A protein surface that mixes oily side chains with acidic ones poses a double problem: a partner has to shield the first kind from water without leaving the second buried and unpaired. The target here, ABC-three component system middle component 2 from Actinomycetes, presents such a surface across its helices and loops. The binder is a 94-residue helical minibinder. All structures and binding changes described here come from computation, not from experiments.

The target sequence, which may be one domain of the protein: MRLSALDTSFEAELRALIFLFLLDEPTDVDYLACLDTLTVNAHTFGLGQTNVNGTHRLASGELNARTHLMTQALQHMTIQGLVHYTQDNGHGRFDISDEGATLVNRLSTQYATDFFNAALETIERVDDQDTNTLTSFILTAATPGESR

The starting binder sequence: SNWLLVDYDKLTLEDILQMIKELREDYEEVKPLIEDPNIIEILEEGFDEIMKELDEYKKATSPKGNKARAKGVLFAINQVNERIKEVGERERNK

A model of the two together, with the target as the first chain:
Amino acid sequence: MRLSALDTSFEAELRALIFLFLLDEPTDVDYLACLDTLTVNAHTFGLGQTNVNGTHRLASGELNARTHLMTQALQHMTIQGLVHYTQDNGHGRFDISDEGATLVNRLSTQYATDFFNAALETIERVDDQDTNTLTSFILTAATPGESR
Amino acid sequence: SNWLLVDYDKLTLEDILQMIKELREDYEEVKPLIEDPNIIEILEEGFDEIMKELDEYKKATSPKGNKARAKGVLFAINQVNERIKEVGERERNK
Repeated sequence: MRLSALDTSFEAELRALIFLFLLDEPTDVDYLACLDTLTVNAHTFGLGQTNVNGTHRLASGELNARTHLMTQALQHMTIQGLVHYTQDNGHGRFDISDEGATLVNRLSTQYATDFFNAALETIERVDDQDTNTLTSFILTAATPGESR
Repeated sequence: SNWLLVDYDKLTLEDILQMIKELREDYEEVKPLIEDPNIIEILEEGFDEIMKELDEYKKATSPKGNKARAKGVLFAINQVNERIKEVGERERNK
């Protein structure tokens, strides 16, 4: 999916960093992609009042596209020192660095503020549900194969 | 600012209330210098947002929710603090 003008690589880095700031624990990319999908589409999933990046139909491939976007964002931010990468049983996890947390705390744009608030709601509502549960929930809501 | 170095595992409600008190004191020092009532309204709305986030923090019952909400309160405090600093510097430099 070539993500729309609503979802640039800079915005994906911002969203990933905000999630890691709020979670403040080592987190794998698949979980972050689930959170990103739920948060950007919050109204569609009944998690909040608005869809932060606008309303659009949830495509069946959106989770995979967001996983790729999150992977690229996390890799870039690791090189920049904004997040730390660790490996646990062959699974990579990312957590926020002190420099990353400082950056989040200096965010002042309307997009960053709106996303921060939406992410708070999503994390609170998702609570301790695991990646498999969130993935199943997202895929069940997705519209299969409409691009014909 | 100093709260960027806070150990979130040890952050108490009392600590947050003290931060809000100090932020209010900083605002009161700058407020007489502000000529634009829209800026005053924006800052007052910022304090209302801090109090709203504080109420949500107090309601949080899950471990992830509690941690995230504490960071949400501190984020709201920072947004107001940075605005107060910017306005104070701008008004003193006229």

Each variant is made from the current lead, meaning the best design so far, and is compared with it. The starting binder is the first lead.

Q: Is the variant with P63D and K71G predicted to be the better binder?

A: No, it is predicted to be worse, and neither substitution is kept. Both lie in the binder's third helix. In the lead, P63 only grazes target D127, whereas K71 rests against target F21, L22 and D24, hydrogen-bonds to the backbone of F21 and forms a salt bridge with D24. The variant has no reliable modelled pose, so its contacts are unknown. Glycine removes the whole lysine side chain and tends to loosen helices, while aspartate could put like charge near target D127. Either might contribute.

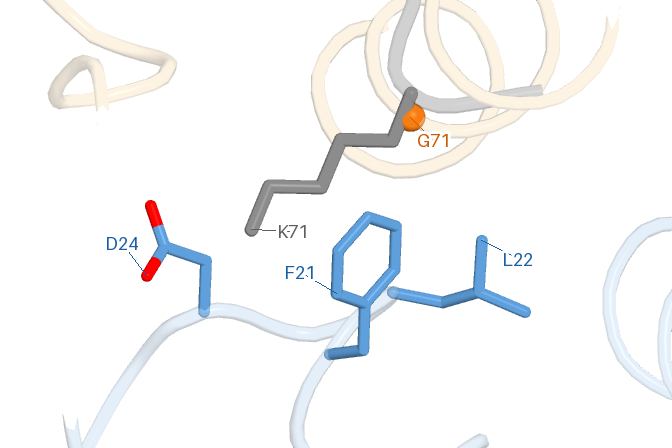
Binder substitution K71G beside target F21, L22 and D24, with the old side chain in gray, the new residue in orange and the target's residues in blue. Only one of the repeated predictions is pictured each time, with dashes for its possible hydrogen bonds; the text counts only contacts that most of the models share.

Q: Are K67Y and R69A worth making together?

A: Probably not; binding is predicted to fall sharply, and the lead stays. These third-helix residues meet different acidic spots. Binder K67 lies against target D24, hydrogen-bonds to the backbone of L23 and D24, and pairs with E25. Binder R69 lies against target L120 and E124 and forms a salt bridge with the latter. The variant cannot be placed with confidence, but giving up positive charge at both spots is a plausible cause.

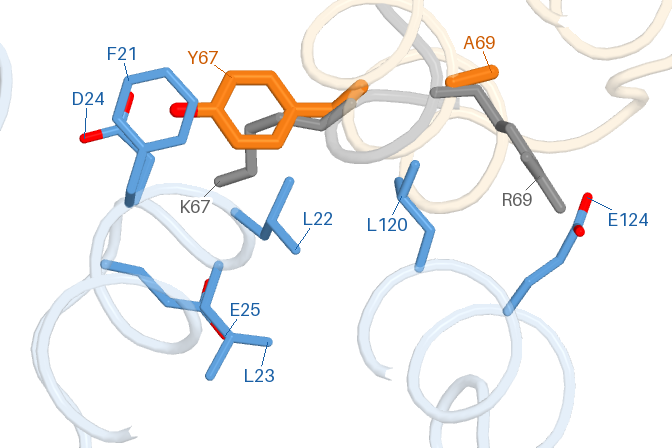
K67Y and R69A laid onto the lead's pose, with target F21 to E25, L120 and E124.

Q: How should the R69H variant rank against the current lead?

A: Below it in predicted binding, so R69 stays. Histidine is shorter than arginine and mostly uncharged at neutral pH. It is therefore unlikely to both lie along target L120 and pair with target E124, although no dependable pose is available to check this.

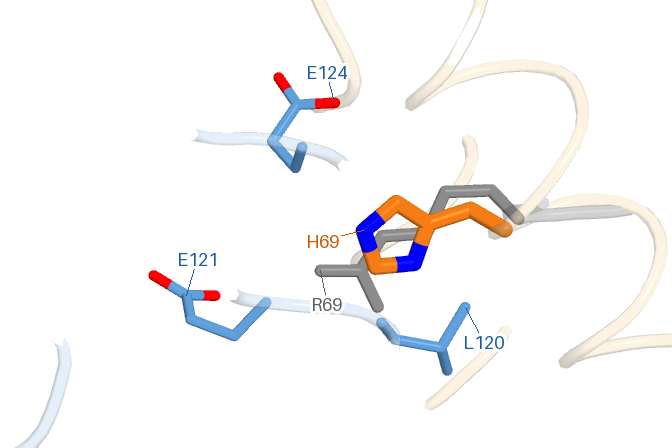
R69H with target L120, E121 and E124.

Q: With K67Y alone, would the binder hold the target more firmly?

A: No, the predicted hold is less firm, and the substitution is dropped. Where the tyrosine settles is uncertain, but its neutral ring cannot replace lysine's salt bridge with target E25 and may suit the nearby loop backbone less well. The loss is smaller than with K67Y and R69A together, which suggests that R69A adds a cost of its own in that pair.

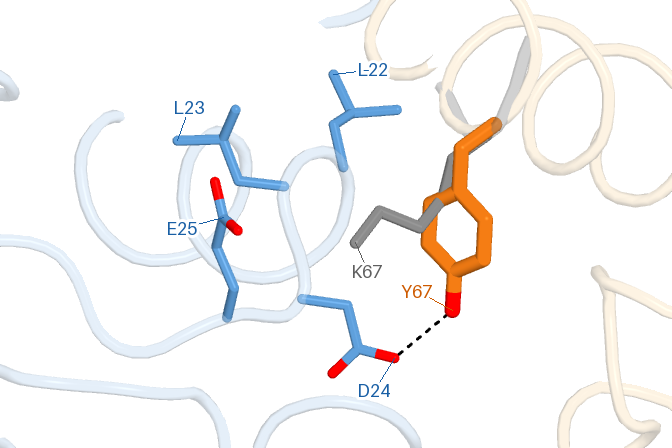
K67Y with target L22, L23, D24 and E25.

Q: Should R69Y and K71M go into a round of affinity maturation?

A: No; together they are predicted to undermine binding severely, and the lead is unchanged. Tyrosine and methionine both offer nonpolar surface, but neither carries the charge that pairs binder R69 with target E124 and binder K71 with target D24. The modelled complex is too uncertain to read. A reasonable inference is that bulk alone is not enough at one or both positions.

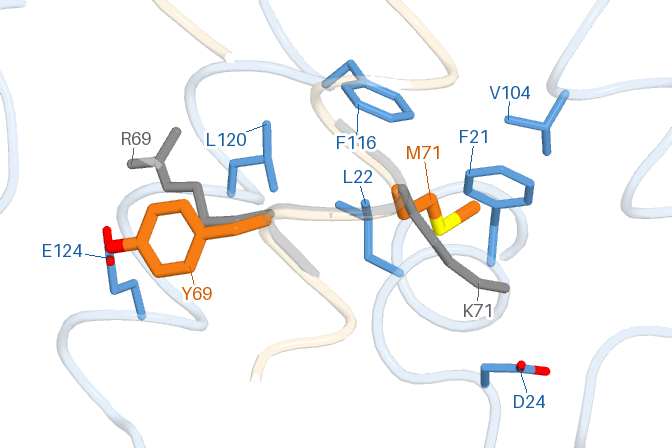
R69Y and K71M laid onto the lead's pose, with target residues including F21, L22, D24, L120 and E124.

Q: Is the Q79W variant a weaker or stronger partner for the target?

A: Apparently neither: predicted binding is about the same, and Q79 stays. Farther along the binder's third helix, this glutamine hydrogen-bonds to the backbone of target L107. Tryptophan gives up that bond and only brushes target L107 and S108. The bond seems dispensable, and the large ring appears to find little to rest on in this loop.

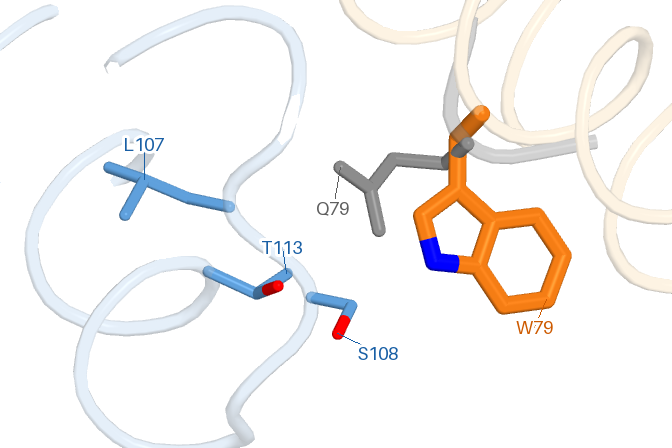
Q79W with target L107, S108 and T113.

Q: Is a binder carrying A68V and K71Y predicted to outdo the current lead?

A: No, it is predicted to bind less well, and both substitutions are left behind. Binder A68, in the third helix, only just reaches target L22, L120 and I123. Valine adds nonpolar bulk there, though its branching close to the backbone is awkward in a helix. Tyrosine at binder position 71 removes the charge that pairs with target D24. With no trustworthy pose and neither substitution tested alone, their effects cannot be separated.

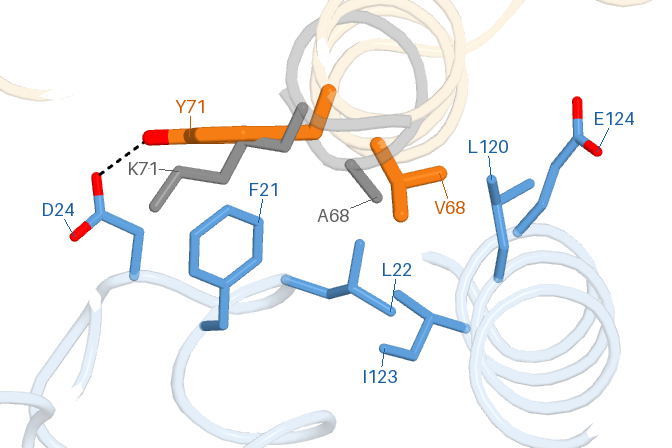
A68V and K71Y with target F21, L22, D24, L120, I123 and E124.

Q: What about R69L for the binder: is it worth it?

A: Probably not; a fall in binding is expected, so arginine remains. Leucine suits a helix and could in principle lean on target L120, but it offers nothing to the carboxylate of target E124. Its actual placement is unresolved. As with histidine, the result is consistent with a need for arginine's charge, its reach or both.

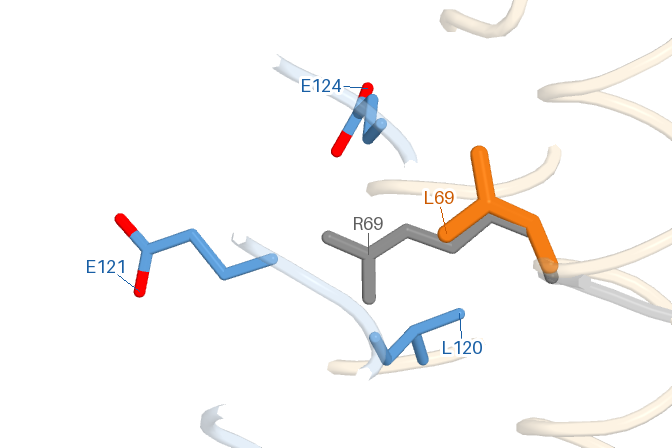
R69L with target L120, E121 and E124.

Q: Where does the R69E variant rank relative to the current lead?

A: Far below it in predicted binding, and it is not carried forward. Glutamate reverses the charge at a position that faces target E124, with target E121 nearby. No convincing pose emerges, but repulsion on top of a lost salt bridge would explain why this variant fares worse than those with histidine or leucine alone.

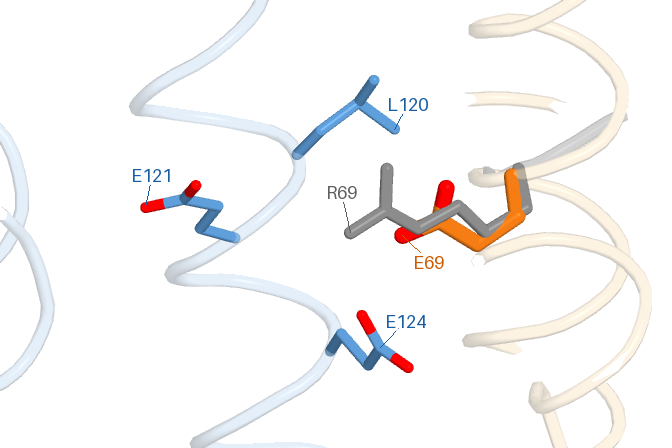
R69E with target L120, E121 and E124.

Q: Would E49L give the binder a firmer hold?

A: No, the modelled hold is about as firm as before, and the lead keeps E49. This residue sits in the binder's second helix and makes only glancing contact with target N117. Leucine makes no consistent contact with the target at all. The position seems too peripheral for this exchange of charge for hydrocarbon to matter.

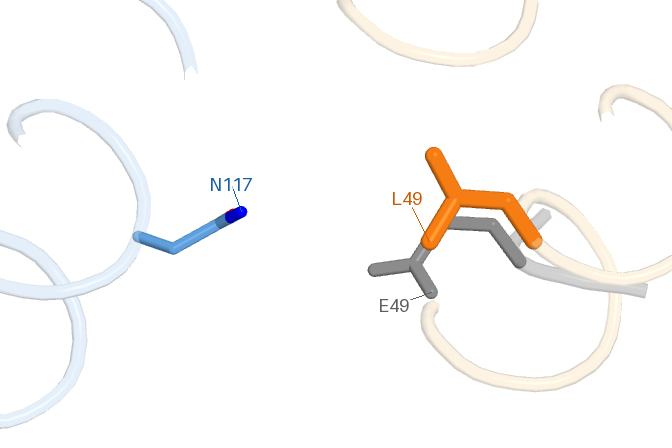
E49L with target N117.

Q: Do K71Y and F75L belong in an affinity-maturation round?

A: No; computed binding drops steeply, and the lead stands. Binder F75, one helical turn beyond K71, rests against target F116, and leucine would offer that ring a smaller, nonaromatic partner. K71Y again removes the charge facing target D24. The loss exceeds that of A68V with K71Y, hinting that F75 matters, but A68V could instead have softened the earlier loss, and there is no reliable pose to help decide.

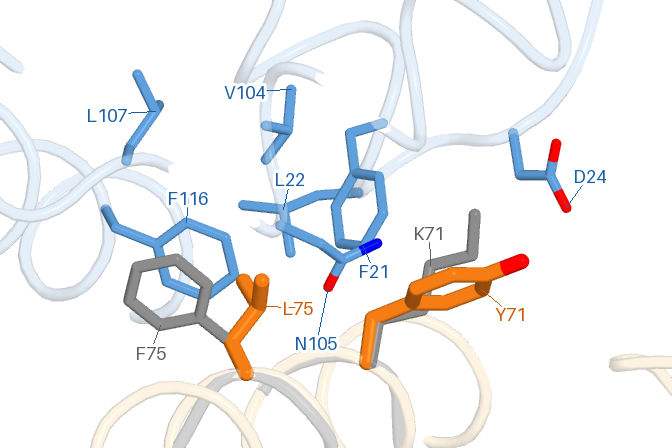
K71Y and F75L laid onto the lead's pose, with target residues including F21, L22, D24, V104 and F116.

Q: Do K64R and R69K make a weaker or stronger partner?

A: A much weaker one, the prediction says, so neither is kept. In the lead's third helix, K64 forms a salt bridge with target E25 and lies against target I123, while R69 engages target L120 and E124. Both substitutions preserve charge, yet the variant has no well-defined pose. Lysine is shorter than arginine and lacks its flat, branched hydrogen-bonding tip, so geometry probably matters at one or both positions.

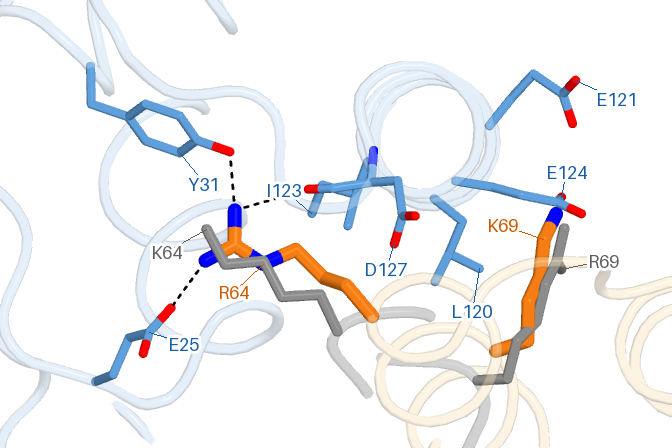
K64R and R69K with target residues including E25, L120, E121, I123 and E124.

Q: Is the variant with P63Y and A68L predicted to be the better binder?

A: Yes, it is predicted to be far better, and it becomes the current lead with both substitutions. Where binder A68 scarcely reached the target, L68 packs against target L22, L120, I123 and E124. Binder Y63 has no steady target contact, whereas P63 grazed target D127.

The pose also shifts. Binder S1 gains a backbone hydrogen bond to target N105, and binder L4 gains packing against target F21 and V104. Binder S62 loses its hydrogen bond to target D127, and binder K67 loses its links to the target's L23 backbone and E25. Leucine filling a largely nonpolar gap is an attractive explanation, but removing proline could also alter the start of the third helix, and neither substitution is tested alone.

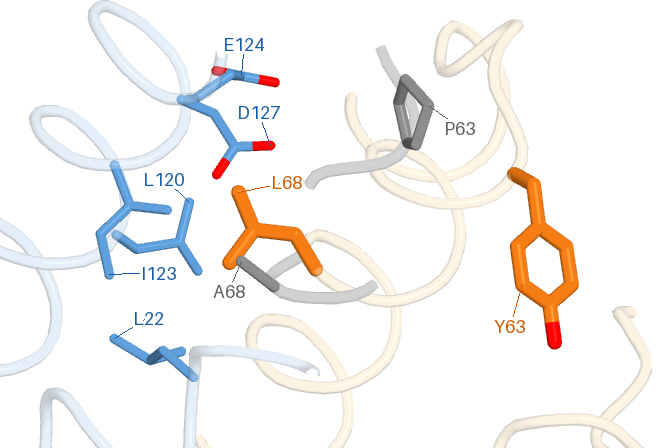
P63Y and A68L with target L22, L120, I123, E124 and D127.

Q: Is it worth adding Y8V and K71F?

A: Probably not; a large loss of binding is predicted, and the lead is retained. Binder Y8, in a loop, lightly touches target F21, and valine there keeps no steady contact. Binder F71 still lies against target F21, L22 and D24, but lacks lysine's hydrogen bond to the F21 backbone and its salt bridge with D24. Elsewhere, binder S1, L4 and L5 lose their contacts with target N105, V104 and A101, respectively. Both the unpaired acid and a loosened N-terminal loop could contribute.

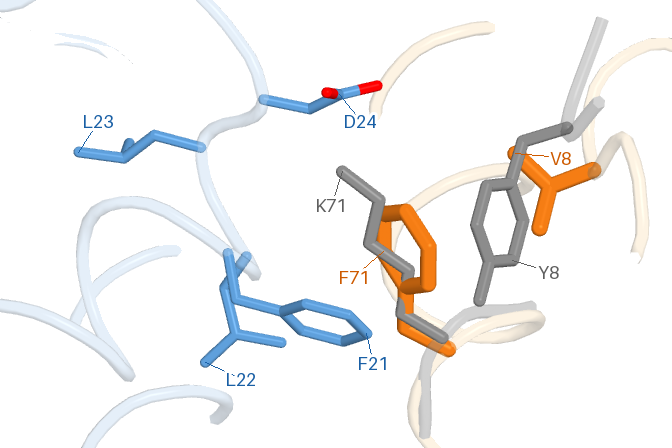
Y8V and K71F with target F21, L22, L23 and D24.

Q: How should the L74V variant be ranked against the current lead?

A: Above it in predicted binding, so it becomes the new lead. Binder L74, in the third helix, has no consistent target contact, and valine only skims target N105. The other changes are at the binder's N-terminus: L4 trades target F21 and V104 for T102 and R106, and S1 loses its hydrogen bond to target N105. The smaller side chain may let that loop settle differently, but the contacts do not clearly explain the gain.

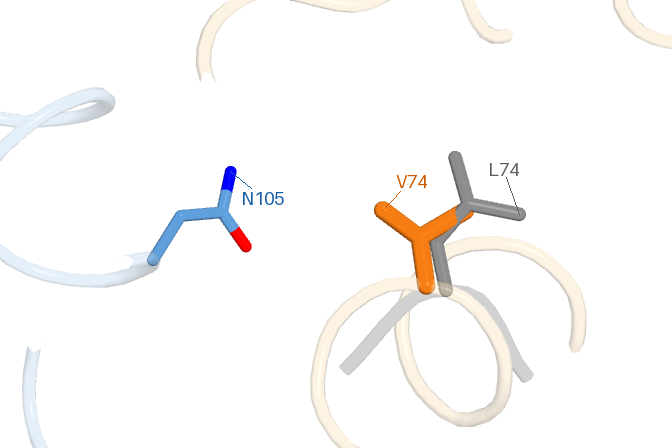
L74V with target N105.

The best design overall carries P63Y, A68L and L74V. It is predicted to bind far better than the starting binder, and its interface is modelled with confidence.

Its sequence: SNWLLVDYDKLTLEDILQMIKELREDYEEVKPLIEDPNIIEILEEGFDEIMKELDEYKKATSYKGNKLRAKGVVFAINQVNERIKEVGERERNK

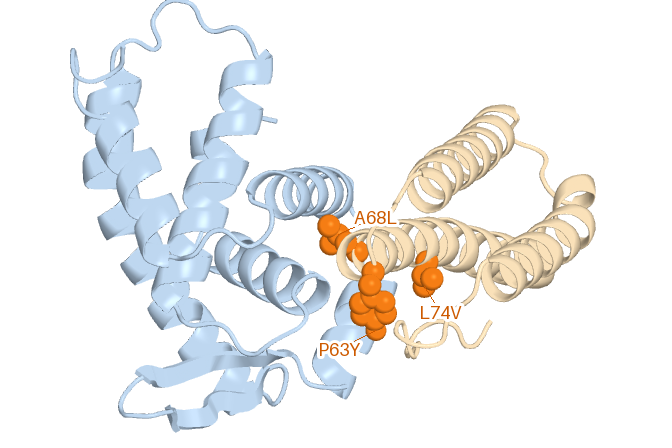
The whole final complex, with the target in pale blue, the binder in pale orange and the side chains that differ from the start as orange spheres.

Against this target, the predictions favor a helix that combines nonpolar packing with long, positively charged side chains. In the best design, binder L68 covers target L22, L120 and I123, and binder F75 meets target V104, T113 and F116, though neither position is varied alone. Arginine is preferred at binder position 69, where it lies on target L120 and pairs with E121 and E124. Lysine is favored over tyrosine at binder position 67 and appears preferred at 71, which is only ever changed alongside another position. Both lysines pair with target D24, and K71 also hydrogen-bonds to the backbone of target F21 and L22. Binder K64 adds a salt bridge with target D128.

Around this core, the predictions favor valine over leucine at binder position 74, with binder L4, L5 and Y8 lying against the target near N105, D98 and F21. Binder N78 and Q79 hydrogen-bond to target N105 and T113, although position 79, like 49, tolerates the one substitution tried in the starting binder. What the predictions discourage is removing the positive charges that face the target's acids, above all reversing the one at binder position 69, and assuming that lysine and arginine are interchangeable.